# Designing a minibinder for Campylobacter VirB7

The target is the putative type IV secretion system lipoprotein VirB7 from Campylobacter.

Target sequence: MKKIIFGASAALLLAGCGSNVDLVKDGVMEFDKSITVGDAIDNYKACKSVKWSEFTSTDKREVVEARCTLKDEYKSKYDISVEGSIELTIQFNINKDGETFEFRYAGISADGKETPDLGAEALAAIYANDDS

Starting minibinder: VSIAELRRIARQLPPDVRRIAERFIDRLERSGDERQERLLYIYLMANPASASNPEDFERFVERPGHLLRLLAQ

All structures and mutation effects described here are inferred from a model's predictions, not measured.

## The binder's helices 3 and 6

What does L70K do? The binder's Leu70, in helix 6, rests against the target's Leu118. Predicted binding is essentially unchanged, so the starting sequence remains the working design. Lysine gives up the leucine contact and forms a salt bridge with the target's Glu121, perhaps an even trade.

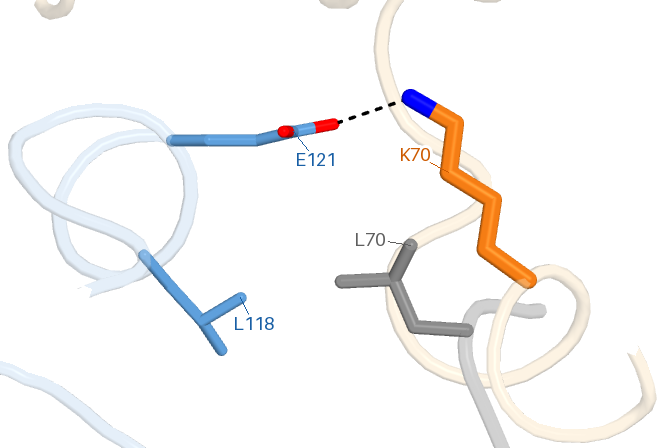
L70K beside the target's Leu118 and Glu121, with the old side chain gray, the new one orange and target residues blue. Dashes in these pictures mark polar contacts in a single prediction; the text counts only contacts that most of the models share.

How do R38K, M45W and A72K fare together? In helix 3, the binder's Arg38 pairs with the target's Asp32 and Met45 touches its Phe31, while the binder's loop residue Ala72 grazes the target's Tyr78. The combination is predicted to weaken binding and is dropped. Lys38 keeps the salt bridge, Lys72 makes little contact, and Trp45 spreads over the target's Met29, Glu30 and Phe31. However, the binder's Ala46 and Asn47 lose their packing against the target's Phe31, Leu123 and Phe103. The bulky tryptophan may displace its neighbors, though its effect is not isolated.

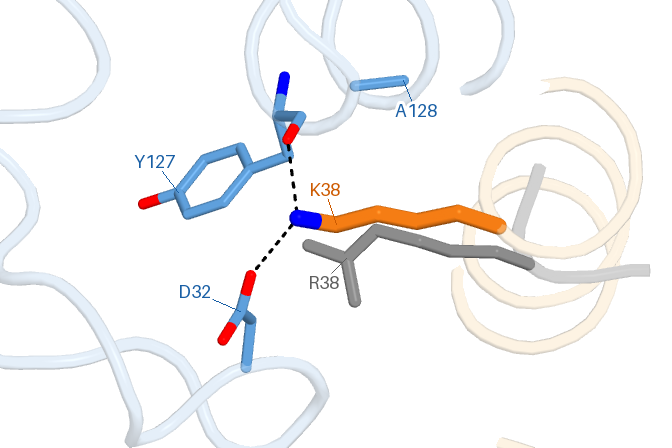
R38K with the target's Asp32, Tyr127 and Ala128.

What happens with R35S, A46Q and L68K? The binder's Arg35 forms a salt bridge with the target's Asp130, and Ala46 fits against its Phe31, Ala120 and Leu123. Binder Leu68 lies among the target's Leu70, Tyr74, Tyr78 and Asp131. By the model, this design is less likely to bind, and it is set aside. No reliable bound arrangement emerges. Removing a charge pair or putting polar groups into either largely hydrophobic site could be responsible.

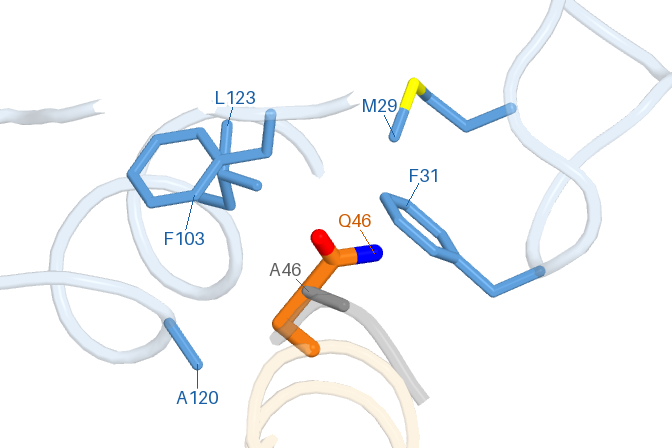
A46Q, laid onto the earlier design's pose, near the target's Phe31, Ala120 and Leu123.

What about L67M? The binder's Leu67, in helix 6, contacts the target's Leu88, Glu121, Ala122 and Ala125. The mutation is computed to be about neutral, and leucine stays. Methionine keeps those partners and also reaches the target's Tyr44 and Leu118. Either flexible hydrophobic side chain seems to serve, with no evident benefit from the extra reach.

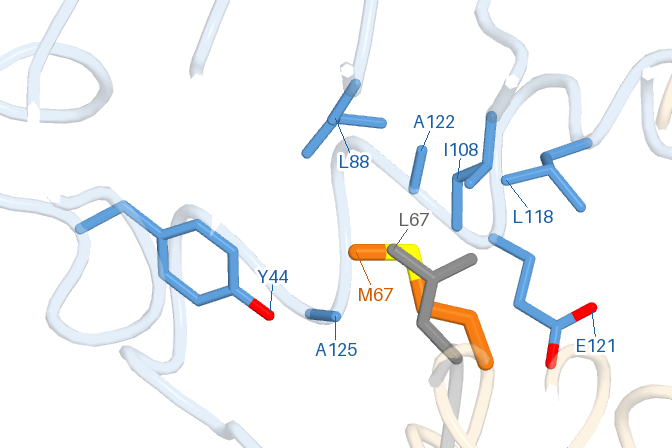
L67M among target residues including Tyr44, Leu88, Leu118 and Ala122.

## Around the target's Ala120 to Ala124

What is the effect of F60V? The binder's Phe60, in helix 5, only brushes the target's Glu121 and Ala124. This design is far less likely to bind, by the model, and is discarded. The model cannot place it on the target with confidence, which such faint contacts do not explain. Phenylalanine may support the binder's own fold, where a smaller, beta-branched valine could leave a gap.

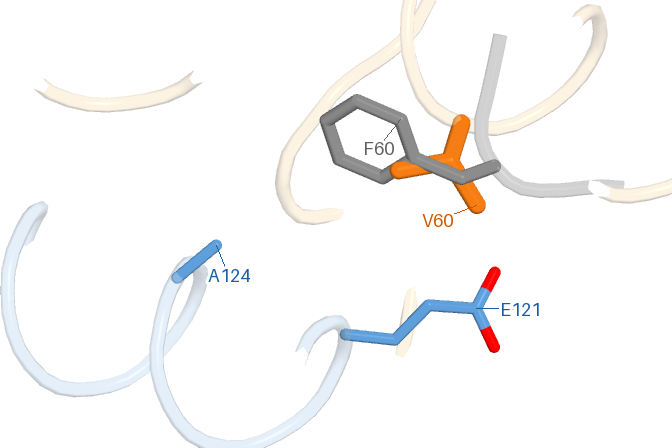
F60V near the target's Glu121 and Ala124.

How does the binder respond to Y43H, S50L and G65K? Its Tyr43 lies over the target's Ala120 and Glu121, and Ser50 hydrogen bonds to the Ala120 backbone. The binder's loop residue Gly65 skims the target's Ala125, Asp130 and Ser132. The set is computed to be strongly unfavorable and is not kept. Its docking is too uncertain to show new contacts. Histidine offers less surface, leucine has no side-chain hydrogen bond, and lysine restricts a loop more than glycine does, so any of them might contribute.

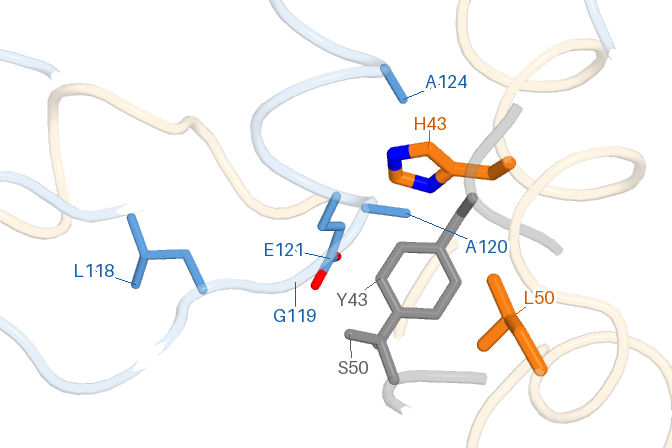
Y43H and S50L beside the target's Leu118, Gly119, Ala120, Glu121 and Ala124.

Where does L39A lead? The binder's Leu39, in helix 3, leans on the target's Ala124 and Ala128. The mutation is predicted to strengthen binding and enters the working design. Alanine itself makes only faint contact with Ala124, and some packing by the binder's Ala46 and Leu68 is lost. But the binder's Arg63 gains a salt bridge with the target's Glu121, and His66 a hydrogen bond to its Asp130. A smaller side chain may let the binder settle differently against the target helix.

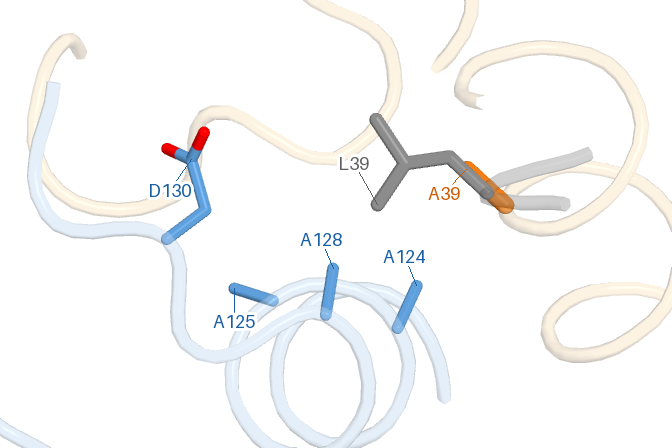
L39A facing the target's Ala124, Ala125, Ala128 and Asp130.

What do N47R and S50Q do as a pair? The binder's Asn47, in the loop after helix 3, touches the target's Phe103. Ser50, in helix 4, now sits only loosely by the target's Gly119 and Ala120. The pair is computed to be favorable, and both mutations are carried forward. Arg47 keeps the Phe103 contact, hydrogen bonds to the target's Arg104 backbone and forms a salt bridge with its Asp117. Gln50 hydrogen bonds to the backbone of the target's Leu118 and Ala120. Longer polar side chains apparently reach partners that shorter ones miss, although their separate shares are unknown.

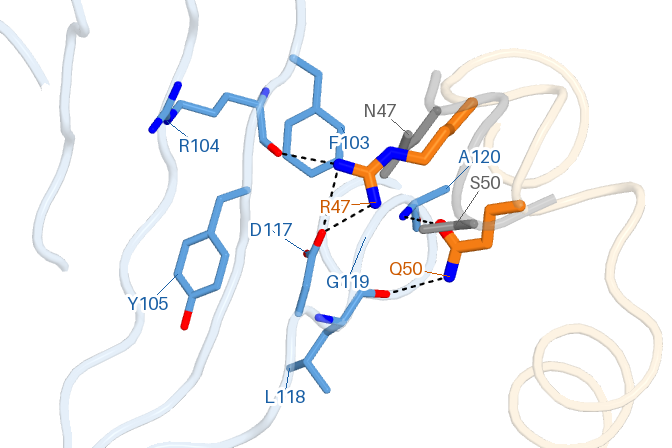
N47R and S50Q with target residues including Phe103, Arg104, Asp117, Leu118 and Ala120.

## The target's aromatic and aliphatic patches

How does L67P compare? In the working design, binder Leu67 contacts the target's Ile108, Leu118, Glu121, Ala122 and Ala125. Proline is predicted to weaken binding greatly, so leucine is retained. Pro67 touches only Ala125, and the neighboring His66 loses its hydrogen bonds to the target. Proline probably cannot fill the space that leucine and methionine both occupy, and its rigid ring may also alter the local backbone.

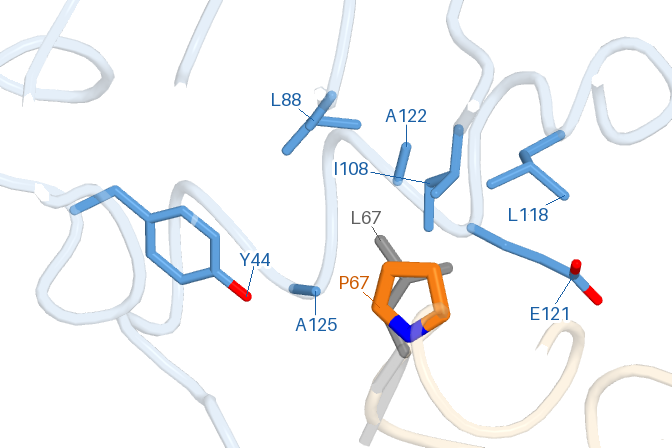
L67P among target residues including Ile108, Leu118, Ala122 and Ala125.

What comes of I42V, H66N and L68F? The binder's Ile42, in helix 3, nestles against the target's Phe31, Leu123, Ala124 and Tyr127. Binder His66 hydrogen bonds to the target's Asp130 and Ser132, and Leu68 meets its Leu70, Tyr74, Tyr78 and Asp131. The model finds this design more likely to bind, making it the working design. Val42 keeps the same partners, while Asn66 hydrogen bonds to the target's Tyr78 and Ser132 backbone. Phe68 sits among the target's Ala46, Leu70, Tyr74 and Tyr78. An aromatic ring plausibly suits that tyrosine-lined pocket, but the gain belongs to the set.

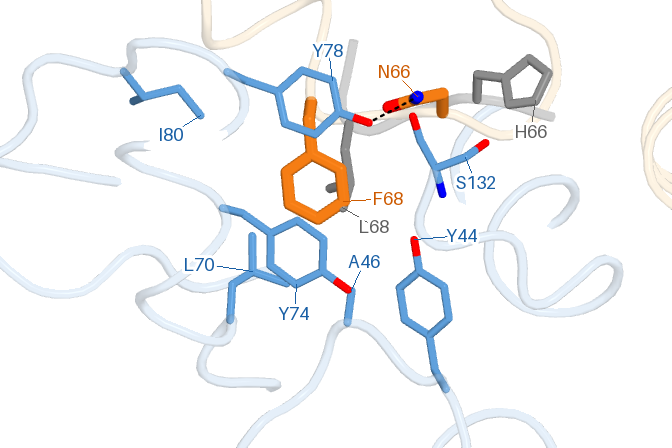
L68F and H66N with target residues including Ala46, Leu70, Tyr74, Tyr78 and Ser132.

And V42R? The binder's Val42 occupies the patch formed by the target's Phe31, Leu123, Ala124 and Tyr127. Arginine here is computed to be highly unfavorable and is not adopted. It forms a salt bridge with the target's Asp32 but loses Leu123, while the binder's Arg35 and Arg38 lose packing contacts. A charge pair seems poor compensation for crowding a hydrophobic site that accommodates valine or isoleucine.

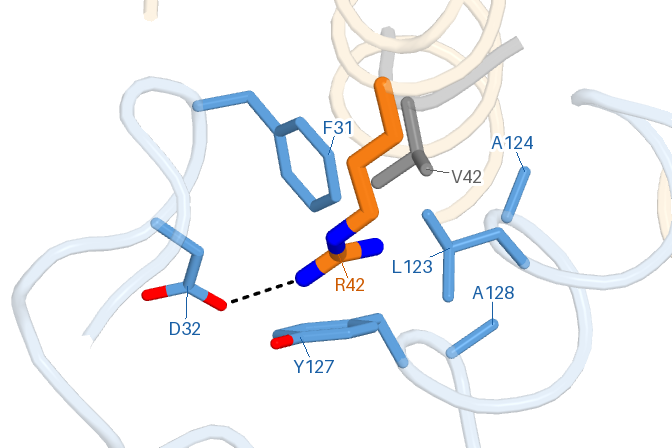
V42R with target residues including Phe31, Asp32, Leu123 and Tyr127.

What does F68W change? The binder's Phe68 is surrounded by the target's Ala46, Leu70, Tyr74 and Tyr78. Stronger binding is predicted, and tryptophan joins the working design. Trp68 keeps those contacts, extends to the target's Leu88 and Ile108, and hydrogen bonds to its Tyr44. The larger ring likely fills the pocket more completely, while its NH group supplies a donor that phenylalanine lacks.

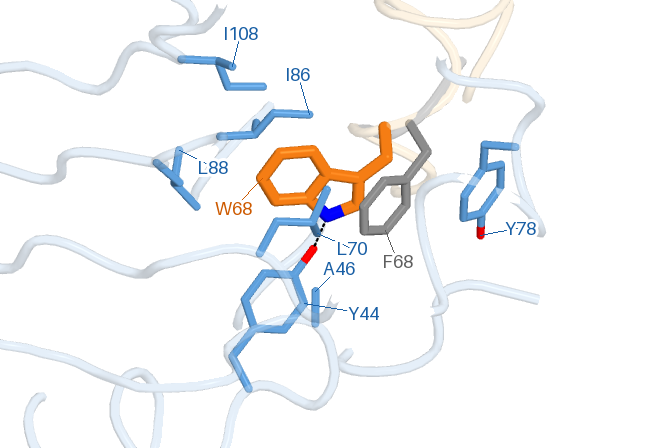
F68W among target residues including Tyr44, Leu70, Tyr78, Leu88 and Ile108.

## The binder's loops and neighboring helices

How does R63K fare? The binder's Arg63, in the loop before helix 6, forms a salt bridge with the target's Glu121. By the model, the lysine design is less likely to bind, so arginine stays. Lys63 finds no lasting partner, and the binder's Trp68 loses its links to the target's Tyr44 and Leu88. Charge alone appears insufficient; arginine's longer reach and broad guanidinium group may be what holds Glu121.

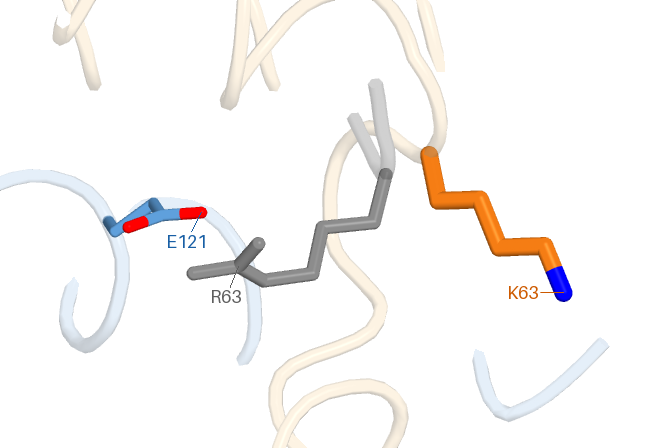
R63K near the target's Glu121.

What follows from Y43F, D56A and W68L? The binder's Tyr43 covers the target's Ala120 and Glu121, Asp56 in helix 5 has no persistent target partner, and Trp68 fills the pocket beside the target's Tyr44. These mutations are computed to be unfavorable together, leaving the working design unchanged. Phe43 keeps tyrosine's contacts, and Ala56 stays clear of the target. Leu68 loses the Tyr44 hydrogen bond and no longer touches the target's Leu70, Leu88 or Ile108. An underfilled pocket is the likeliest cause, consistent with F68W, though the other mutations could contribute.

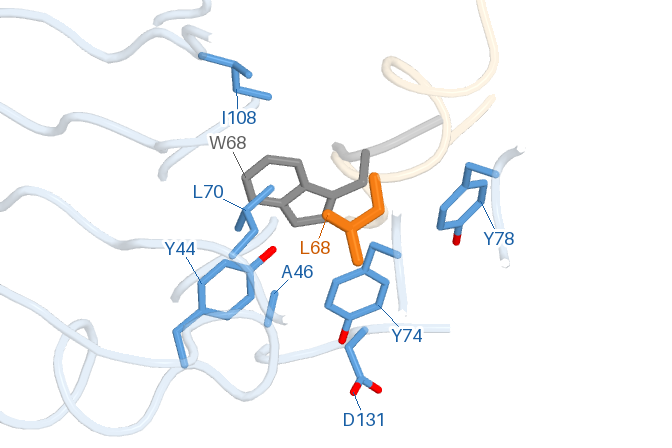
W68L with target residues including Tyr44, Leu70, Tyr74, Tyr78 and Ile108.

What is the result of L71Y? The binder's Leu71, in helix 6, tucks against the target's Ile80, Ile86 and Ile108. Tyrosine is predicted to weaken binding and is passed over. It trades Ile86 for the target's Ala110, and the binder's Gln73 loses a backbone hydrogen bond to the target's Asp79. The long, flat ring may fit this isoleucine cluster poorly and shift the end of the binder.

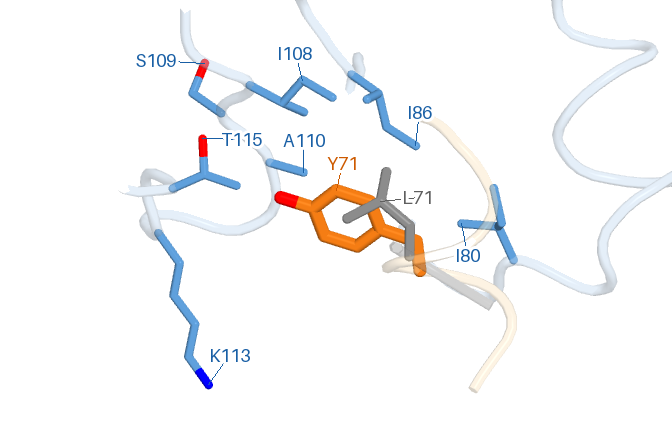
L71Y beside target residues including Ile80, Ile86, Ile108 and Ala110.

How do Y43F and R47N act together? The binder's Tyr43 rests on the target's Ala120 and Glu121, while Arg47 engages its Phe103, Arg104 backbone and Asp117. The model makes this design much less likely to bind, and neither mutation is kept. Phe43 preserves the packing, but Asn47 loses arginine's partners and merely grazes Ala120. That loss probably dominates, although Y43F is never tested alone and a role for the tyrosine hydroxyl remains possible.

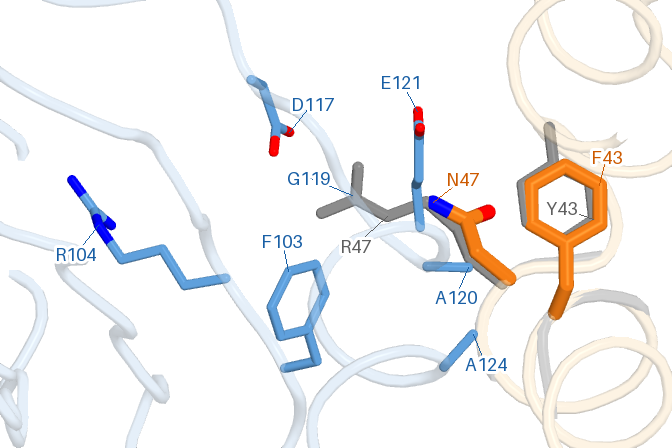
Y43F and R47N with target residues including Phe103, Arg104, Asp117, Ala120 and Glu121.

## The whole interface

The best design carries L39A, I42V, N47R, S50Q, H66N and L68W relative to the start. By the model, it is far more likely to bind than the starting design, and its interface is confidently predicted.

Final minibinder: VSIAELRRIARQLPPDVRRIAERFIDRLERSGDERQERALYVYLMARPAQASNPEDFERFVERPGNLWRLLAQ

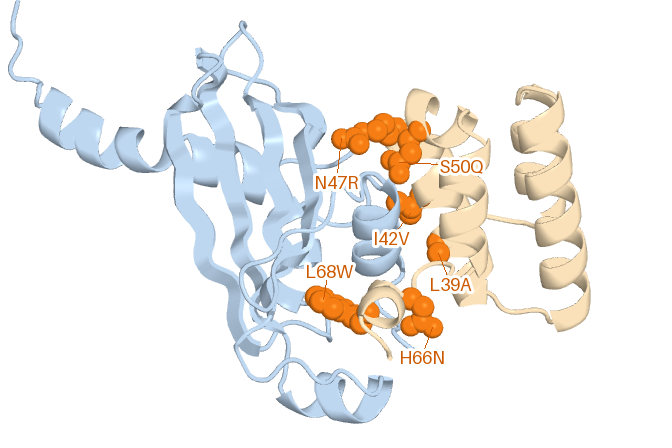
The final complex, with the target pale blue, the binder pale orange and side chains that differ from the start as orange spheres.

The predictions favor hydrophobic side chains sized to their sites. Tryptophan suits binder position 68, filling the pocket by the target's Tyr74 and Tyr78 and hydrogen bonding to its Tyr44. Beside it, leucine or methionine serves at 67, and leucine at 71. Along helix 3, valine or isoleucine at 42 and alanine at 46 meet the target's Phe31, an aromatic ring at 43 covers its Ala120, and alanine is preferred to leucine at 39.

Around these patches, the predictions favor polar side chains that reach their partners: Arg47 to the target's Asp117, Arg63 to its Glu121, and Gln50 to the backbone near its Ala120. The evidence for Arg47 and Gln50 comes from combined mutations. The model disfavors arginine at binder position 42, valine at 60, lysine at 63, proline at 67 and tyrosine at 71. Phe60 is worth keeping despite its light contact with the target, possibly because it supports the binder's shape.